The target is a response regulator receiver, with the sequence: MVTKQRILVVDDDSGVLEAIKIILVDSGFKVKTIMRADEFEKVMTSFRPDLVMLDIWMPKISGEELCRKIKGNDDLKKIPVVLLSASNRTEKISKKCKADDYLTKPFDMEDLIETVKRNLLPFPVLKV

The starting nanobody, numbered sequentially along its chain, is: EVQLVESGGGVVQPGGSLRLSCAASGFTFKNHQMYWYRQAAGIERELIASIPDERNIIYVKSVKGRFTISRDNSENTMYLQMNSLRAEDTGLYYCAKLPDSDFNGEYDASNIRFYWGQGTLVTVSS

All structures and binding effects described here are model predictions, not experimental findings.

The first step, Phe103His in CDR3, is predicted to be neutral. Phe103 lies against target Ser14 and Met35 and makes a backbone hydrogen bond to target Thr33, whereas histidine holds no steady contact. These interactions therefore appear dispensable. The starting design remains the template, the best design so far on which each step builds.

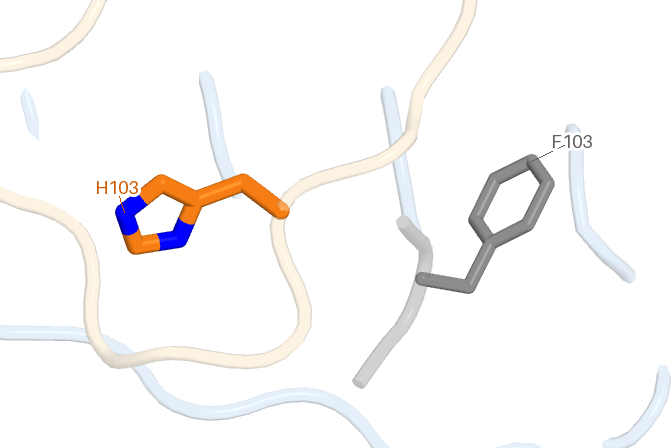
Phe103His, with the old binder overlaid on the new pose, the old side chain in gray and the new in orange; target residues, blue elsewhere, are too distant to be drawn. Dashes in these pictures mark polar contacts in a single prediction; the text goes by what most predictions agree on, which may be fewer bonds.

With Asn56Ile, Asn104Pro and Asp108Gly together, predicted affinity falls sharply, and the binder can no longer be placed reliably. In the template, Asn56 touches target Val16, Asn104 makes a backbone hydrogen bond to target Lys32, and Asp108 rests against target Lys4 and Lys30. Proline lacks an amide hydrogen and glycine loosens a backbone, so CDR3 may be disrupted, although no single substitution can be blamed.

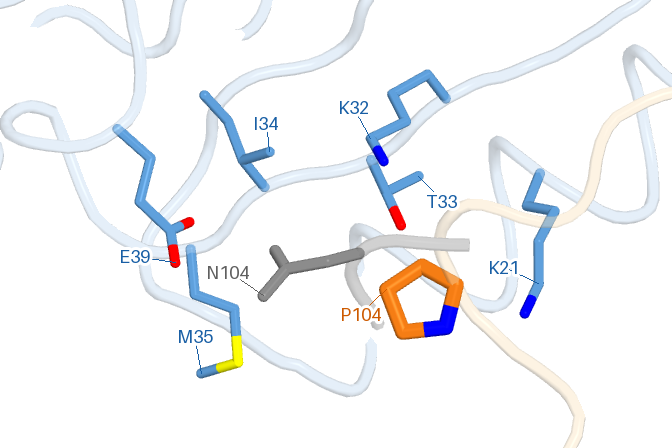
Asn104Pro, overlaid on the template's pose, with target Lys32, Thr33, Ile34 and Met35.

The combination of Gln33Arg, Ile58His and Tyr59Lys is also predicted to be strongly deleterious and yields no dependable binding mode. The original Gln33 contacts target Glu18 and Ala19, Ile58 sits against target Ile23, Phe107 and Met109, and Tyr59 pairs its backbone with that of target Met109. A polar histidine on this hydrophobic patch and a long arginine against the target helix are both plausible liabilities.

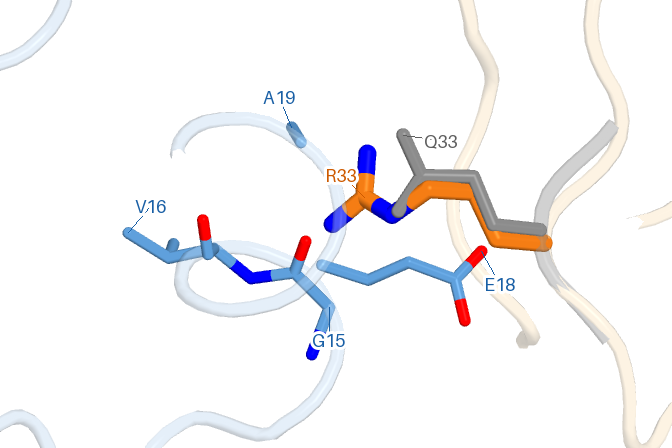
Gln33Arg, overlaid on the template's pose, with target Gly15, Val16, Glu18 and Ala19.

Tyr35His in CDR1 leaves predicted affinity essentially unchanged and is not retained. Like tyrosine, histidine hydrogen-bonds to target Glu18 and touches target Ile22, suggesting that a smaller polar ring can do the same job.

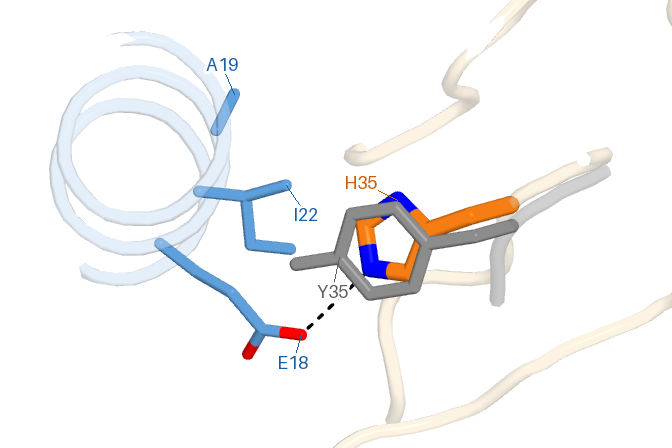
Tyr35His beside target Glu18, Ala19 and Ile22.

The next step combines Tyr35Trp, Tyr59Met and Phe103Ile and is neutral in silico, so the template stands. Tryptophan preserves the hydrogen bond to target Glu18 and the contact with Ile22, and also reaches Ala19. Met59 loses the backbone pairing with target Met109, Ile103 has no persistent partner, and binder Pro52 and Lys64 lose their packing against target Gly15 and Asp108, respectively. Either these losses cost little or the larger ring offsets them.

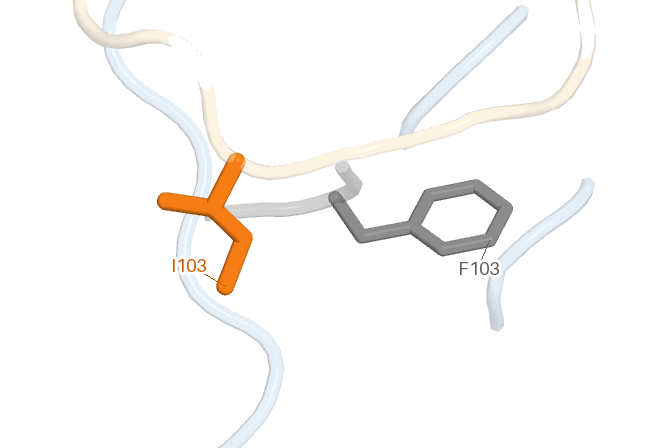
Phe103Ile, with the old binder overlaid on the new pose and no target residue near enough to draw.

With Gln33Asn in CDR1, predicted affinity rises. Glutamine only rests against target Glu18 and Ala19, while asparagine, one methylene shorter, contacts target Gly15 and Glu18 and hydrogen-bonds to both, in the case of Gly15 through the target backbone. Glycine leaves the helix backbone exposed, which probably suits a compact amide. This variant becomes the template.

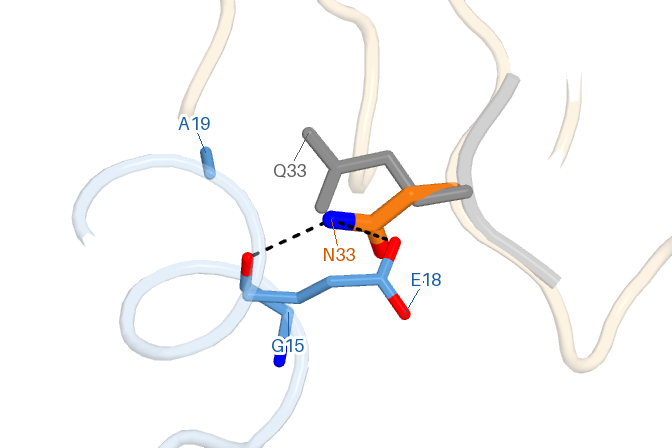
Gln33Asn with target Gly15, Glu18 and Ala19.

Ala109Arg in CDR3 is predicted to be beneficial and is carried forward. Alanine only grazes target Val25, whereas arginine lies against it and hydrogen-bonds to the backbone of target Asp26. The neighboring binder Asp108 also gains a salt bridge with target Lys4. The benefit may come from the longer reach of arginine, from an adjustment of the loop, or from both.

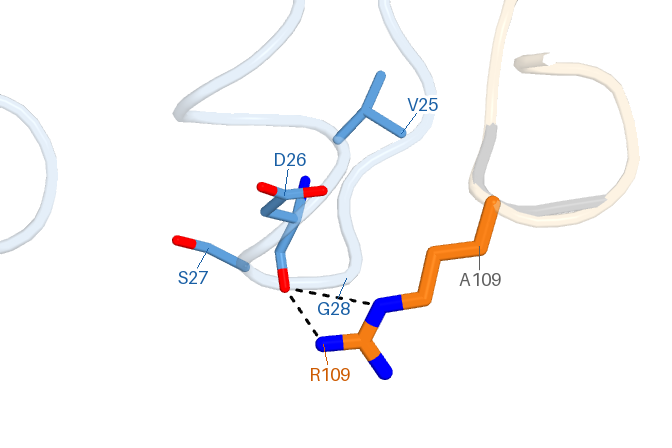
Ala109Arg with target Val25, Asp26, Ser27 and Gly28.

A variant carrying Pro52Met, Pro99Ala and Asn104Tyr outperforms the template in silico and replaces it. Met52 touches target Gly15 as proline did, and position 99 has no stable contact before or after. Tyr104 keeps the backbone hydrogen bond to target Lys32 and adds packing against target Ile34. Elsewhere, binder Asp108 gains a salt bridge with target Lys30, and binder Asp53 is no longer close to the like-charged target Asp13. Added packing, better electrostatics and the release of two proline constraints could each contribute, but their effects are not separated here.

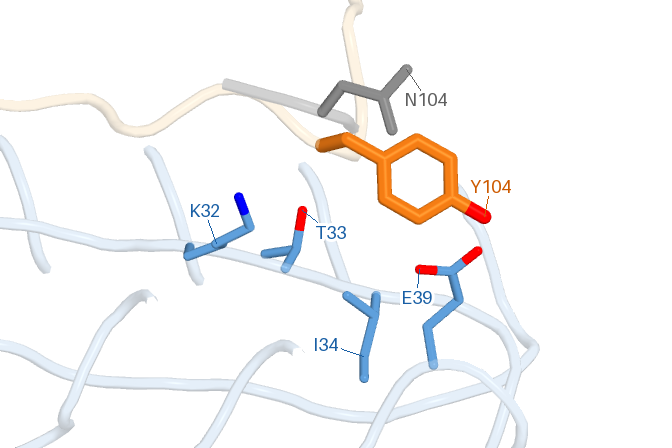
Asn104Tyr with target Lys32, Thr33, Ile34 and Glu39.

Asn33Tyr causes a large fall in predicted affinity, leaving no credible bound arrangement. The template's asparagine fits against target Gly15 and Glu18 and bonds to the Gly15 backbone. A rigid aromatic ring is probably too bulky for so close an approach to the helix.

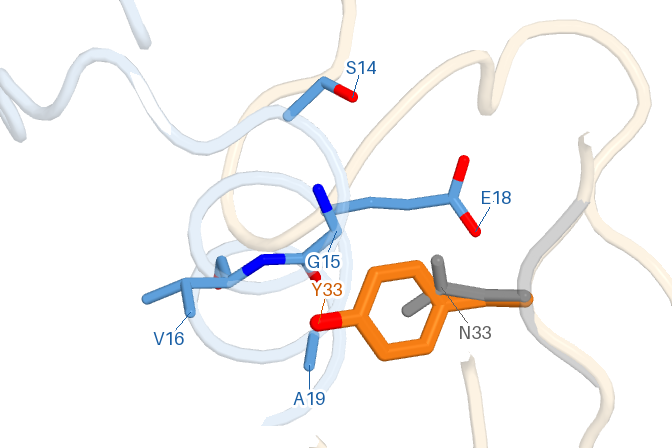
Asn33Tyr, overlaid on the template's pose, with target Ser14, Gly15, Glu18 and Ala19.

Together, Asn33Phe, Ser50Phe and Ile112Met underperform the template by a wide margin in silico. Phe33 still touches target Gly15 and Glu18 but loses the hydrogen bond. Phe50 presses against target Ala19, Ile23 and Met109, where serine made little contact, and Met112 reaches target Ile22 as well as Val25. Meanwhile, the hydrogen bonds from binder Tyr37 to target Asp26 and from binder Tyr59 to target Met109 disappear, as does the contact of binder Met52 with target Gly15. The added bulk seems to gain local packing at the expense of the overall fit.

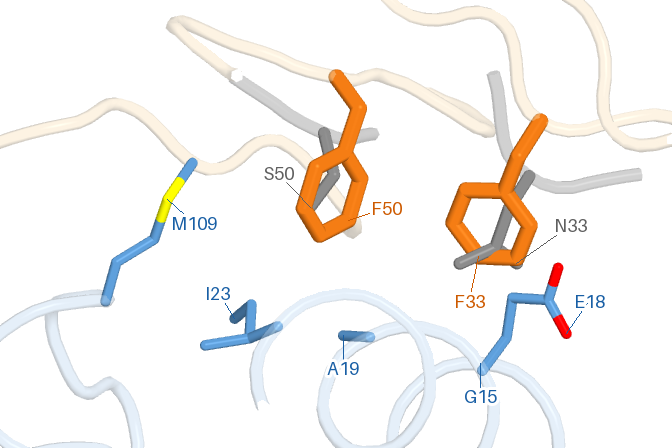
Asn33Phe and Ser50Phe with target Gly15, Glu18, Ala19, Ile23 and Met109.

Asp102Asn in CDR3 is predicted to be neutral and is not kept. Both residues merely brush target Lys21, so the negative charge appears to contribute little.

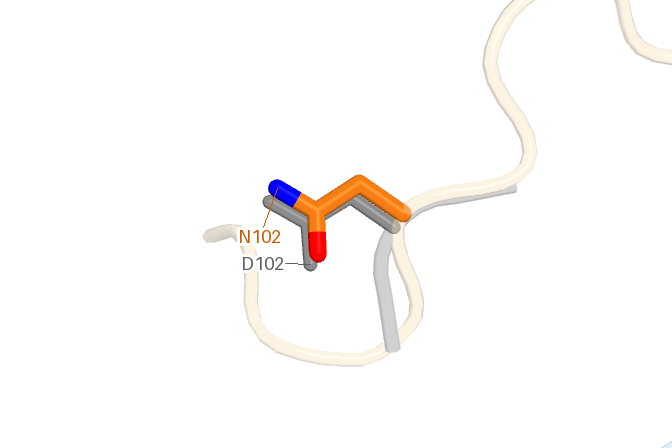
Asp102Asn, with no target residue near enough to draw.

Arg109Ser performs on a par with the template in silico. Serine only skims target Lys4 and Val25, the hydrogen bond to target Asp26 is lost, and binder Asp108 loses its salt bridge with target Lys30. Arg109 stays, but its contacts evidently are not essential in this template and do not fully explain its earlier advantage over alanine.

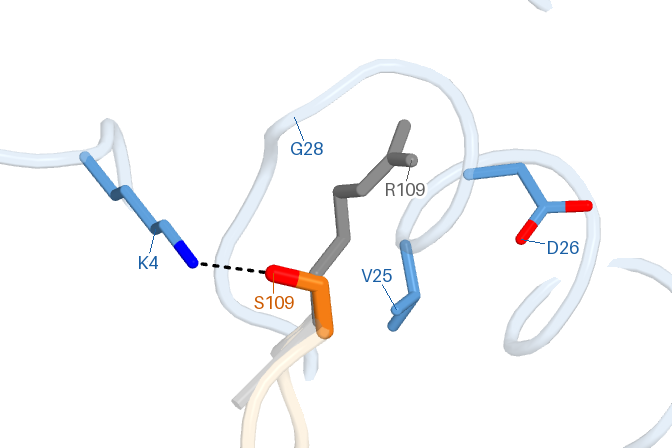
Arg109Ser with target Lys4, Val25, Asp26 and Gly28.

Asn33Arg is predicted to be deleterious, though less severely than tyrosine. Arginine keeps the hydrogen bond to the target Gly15 backbone but, like the original glutamine, lies against target Glu18 and Ala19 instead of nestling against Gly15. Farther away, binder Ile58 loses contact with target Asp108, and the binder's own Asp108 separates from target Lys30. The hydrogen bond alone thus seems insufficient, and a short side chain probably matters too.

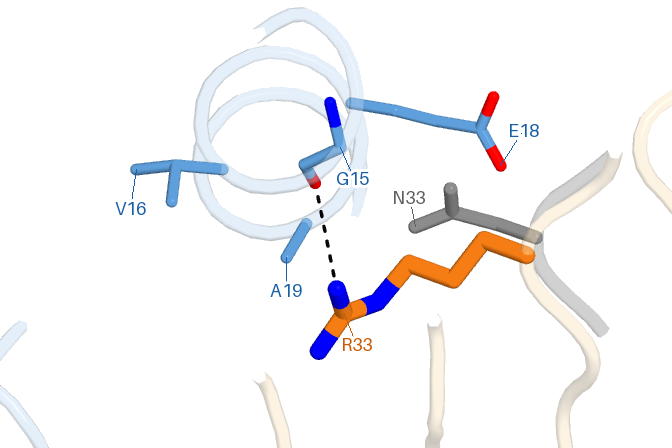
Asn33Arg with target Gly15, Val16, Glu18 and Ala19.

Predicted affinity holds steady with Tyr104Asp, Ile112Leu and Phe114Leu, all in CDR3, and none is adopted. Asp104 retains the backbone hydrogen bond to target Lys32, but gives up target Ile34 and places a like charge near target Glu39. Leu112 adds target Ile22 to its contact with Val25, while Leu114 largely withdraws from Ile22. One hydrophobic contact may compensate for the other, and the ring at position 104 appears dispensable in this setting.

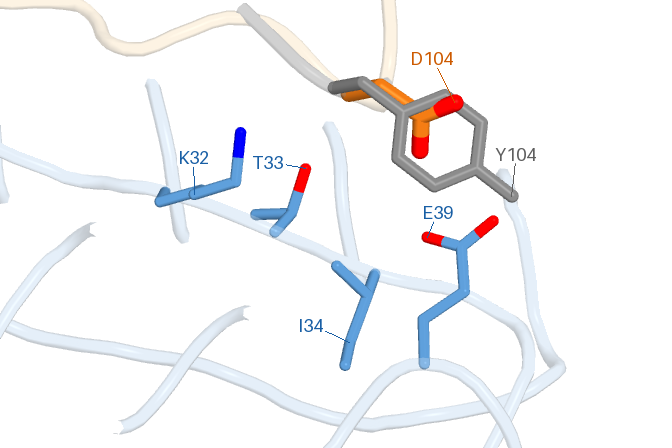
Tyr104Asp with target Lys32, Thr33, Ile34 and Glu39.

Met52Thr, Leu98Val and Phe114Trp are jointly neutral in silico, leaving the template as it is. Each keeps its predecessor's target partners: Gly15 for Thr52, Glu18 and Ile22 for Val98, and Ile22 for Trp114. Binder Asn33 regains a hydrogen bond to target Glu18 that had lapsed in the template, while binder Asp108 loses its salt bridge with target Lys30. The substituted sites seem to tolerate moderate changes in size.

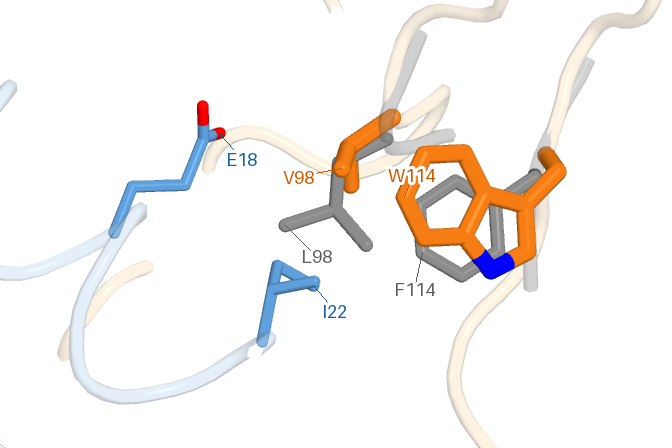
Leu98Val and Phe114Trp with target Glu18 and Ile22.

Tyr104Phe makes no appreciable difference to predicted affinity and is not retained. Phenylalanine preserves the backbone hydrogen bond to target Lys32 and the contact with Ile34, and also touches target Glu39, while binder Phe103 picks up target Glu18. The tyrosine hydroxyl appears unnecessary.

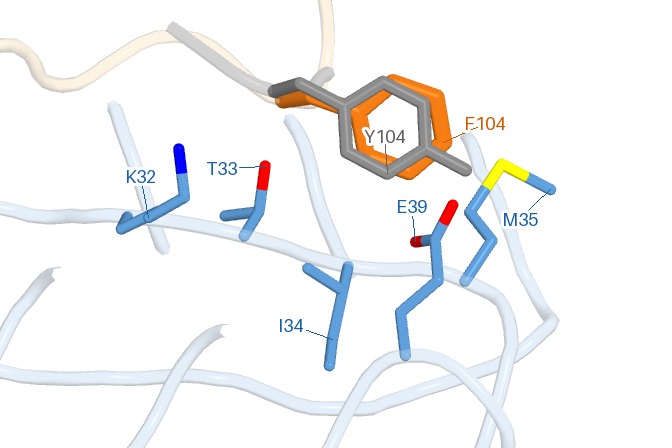
Tyr104Phe with target Lys32, Thr33, Ile34, Met35 and Glu39.

The best design overall carries Gln33Asn, Pro52Met, Pro99Ala, Asn104Tyr and Ala109Arg. It far outperforms the starting nanobody in silico, and its interface is modelled with confidence. Its sequence is: EVQLVESGGGVVQPGGSLRLSCAASGFTFKNHNMYWYRQAAGIERELIASIMDERNIIYVKSVKGRFTISRDNSENTMYLQMNSLRAEDTGLYYCAKLADSDFYGEYDRSNIRFYWGQGTLVTVSS

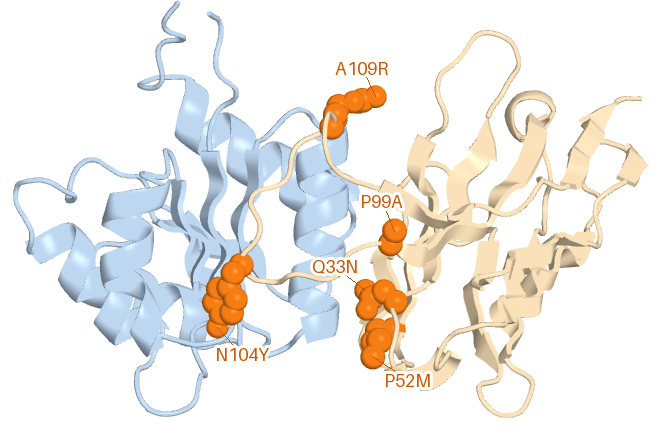
The whole final complex, with the target in pale blue, the binder in pale orange and the side chains that differ from the start as orange spheres.

Against this target, the predictions most clearly favor a short polar side chain at binder position 33, where asparagine fits against target Gly15 and Glu18. Nearby, binder position 35 accepts tyrosine, histidine or tryptophan, each a ring that hydrogen-bonds to target Glu18. Hydrophobic binder residues at 98, 112 and 114 cover target Ile22 and Val25 with some latitude in size, while binder Leu47 and Ile58 cover the patch around target Met109. The favored design also keeps binder Tyr37 bonded to target Asp26 and pairs binder Lys61, Glu106 and Asp108 with the opposite charges of target Asp111, Arg6 and Lys30, although none of these residues is tested alone.

CDR3 follows the target strand through backbone hydrogen bonds from binder positions 104 and 107 to target Lys32 and Val31. Side-chain identity seems to matter less at binder positions 102 to 104, and at 109 either arginine or serine serves. The predictions disfavor long or aromatic residues at position 33. On the weaker evidence of combined substitutions, they also argue against a bulky ring at 50, a polar residue at 58, and proline at 104 or glycine at 108 of the binder.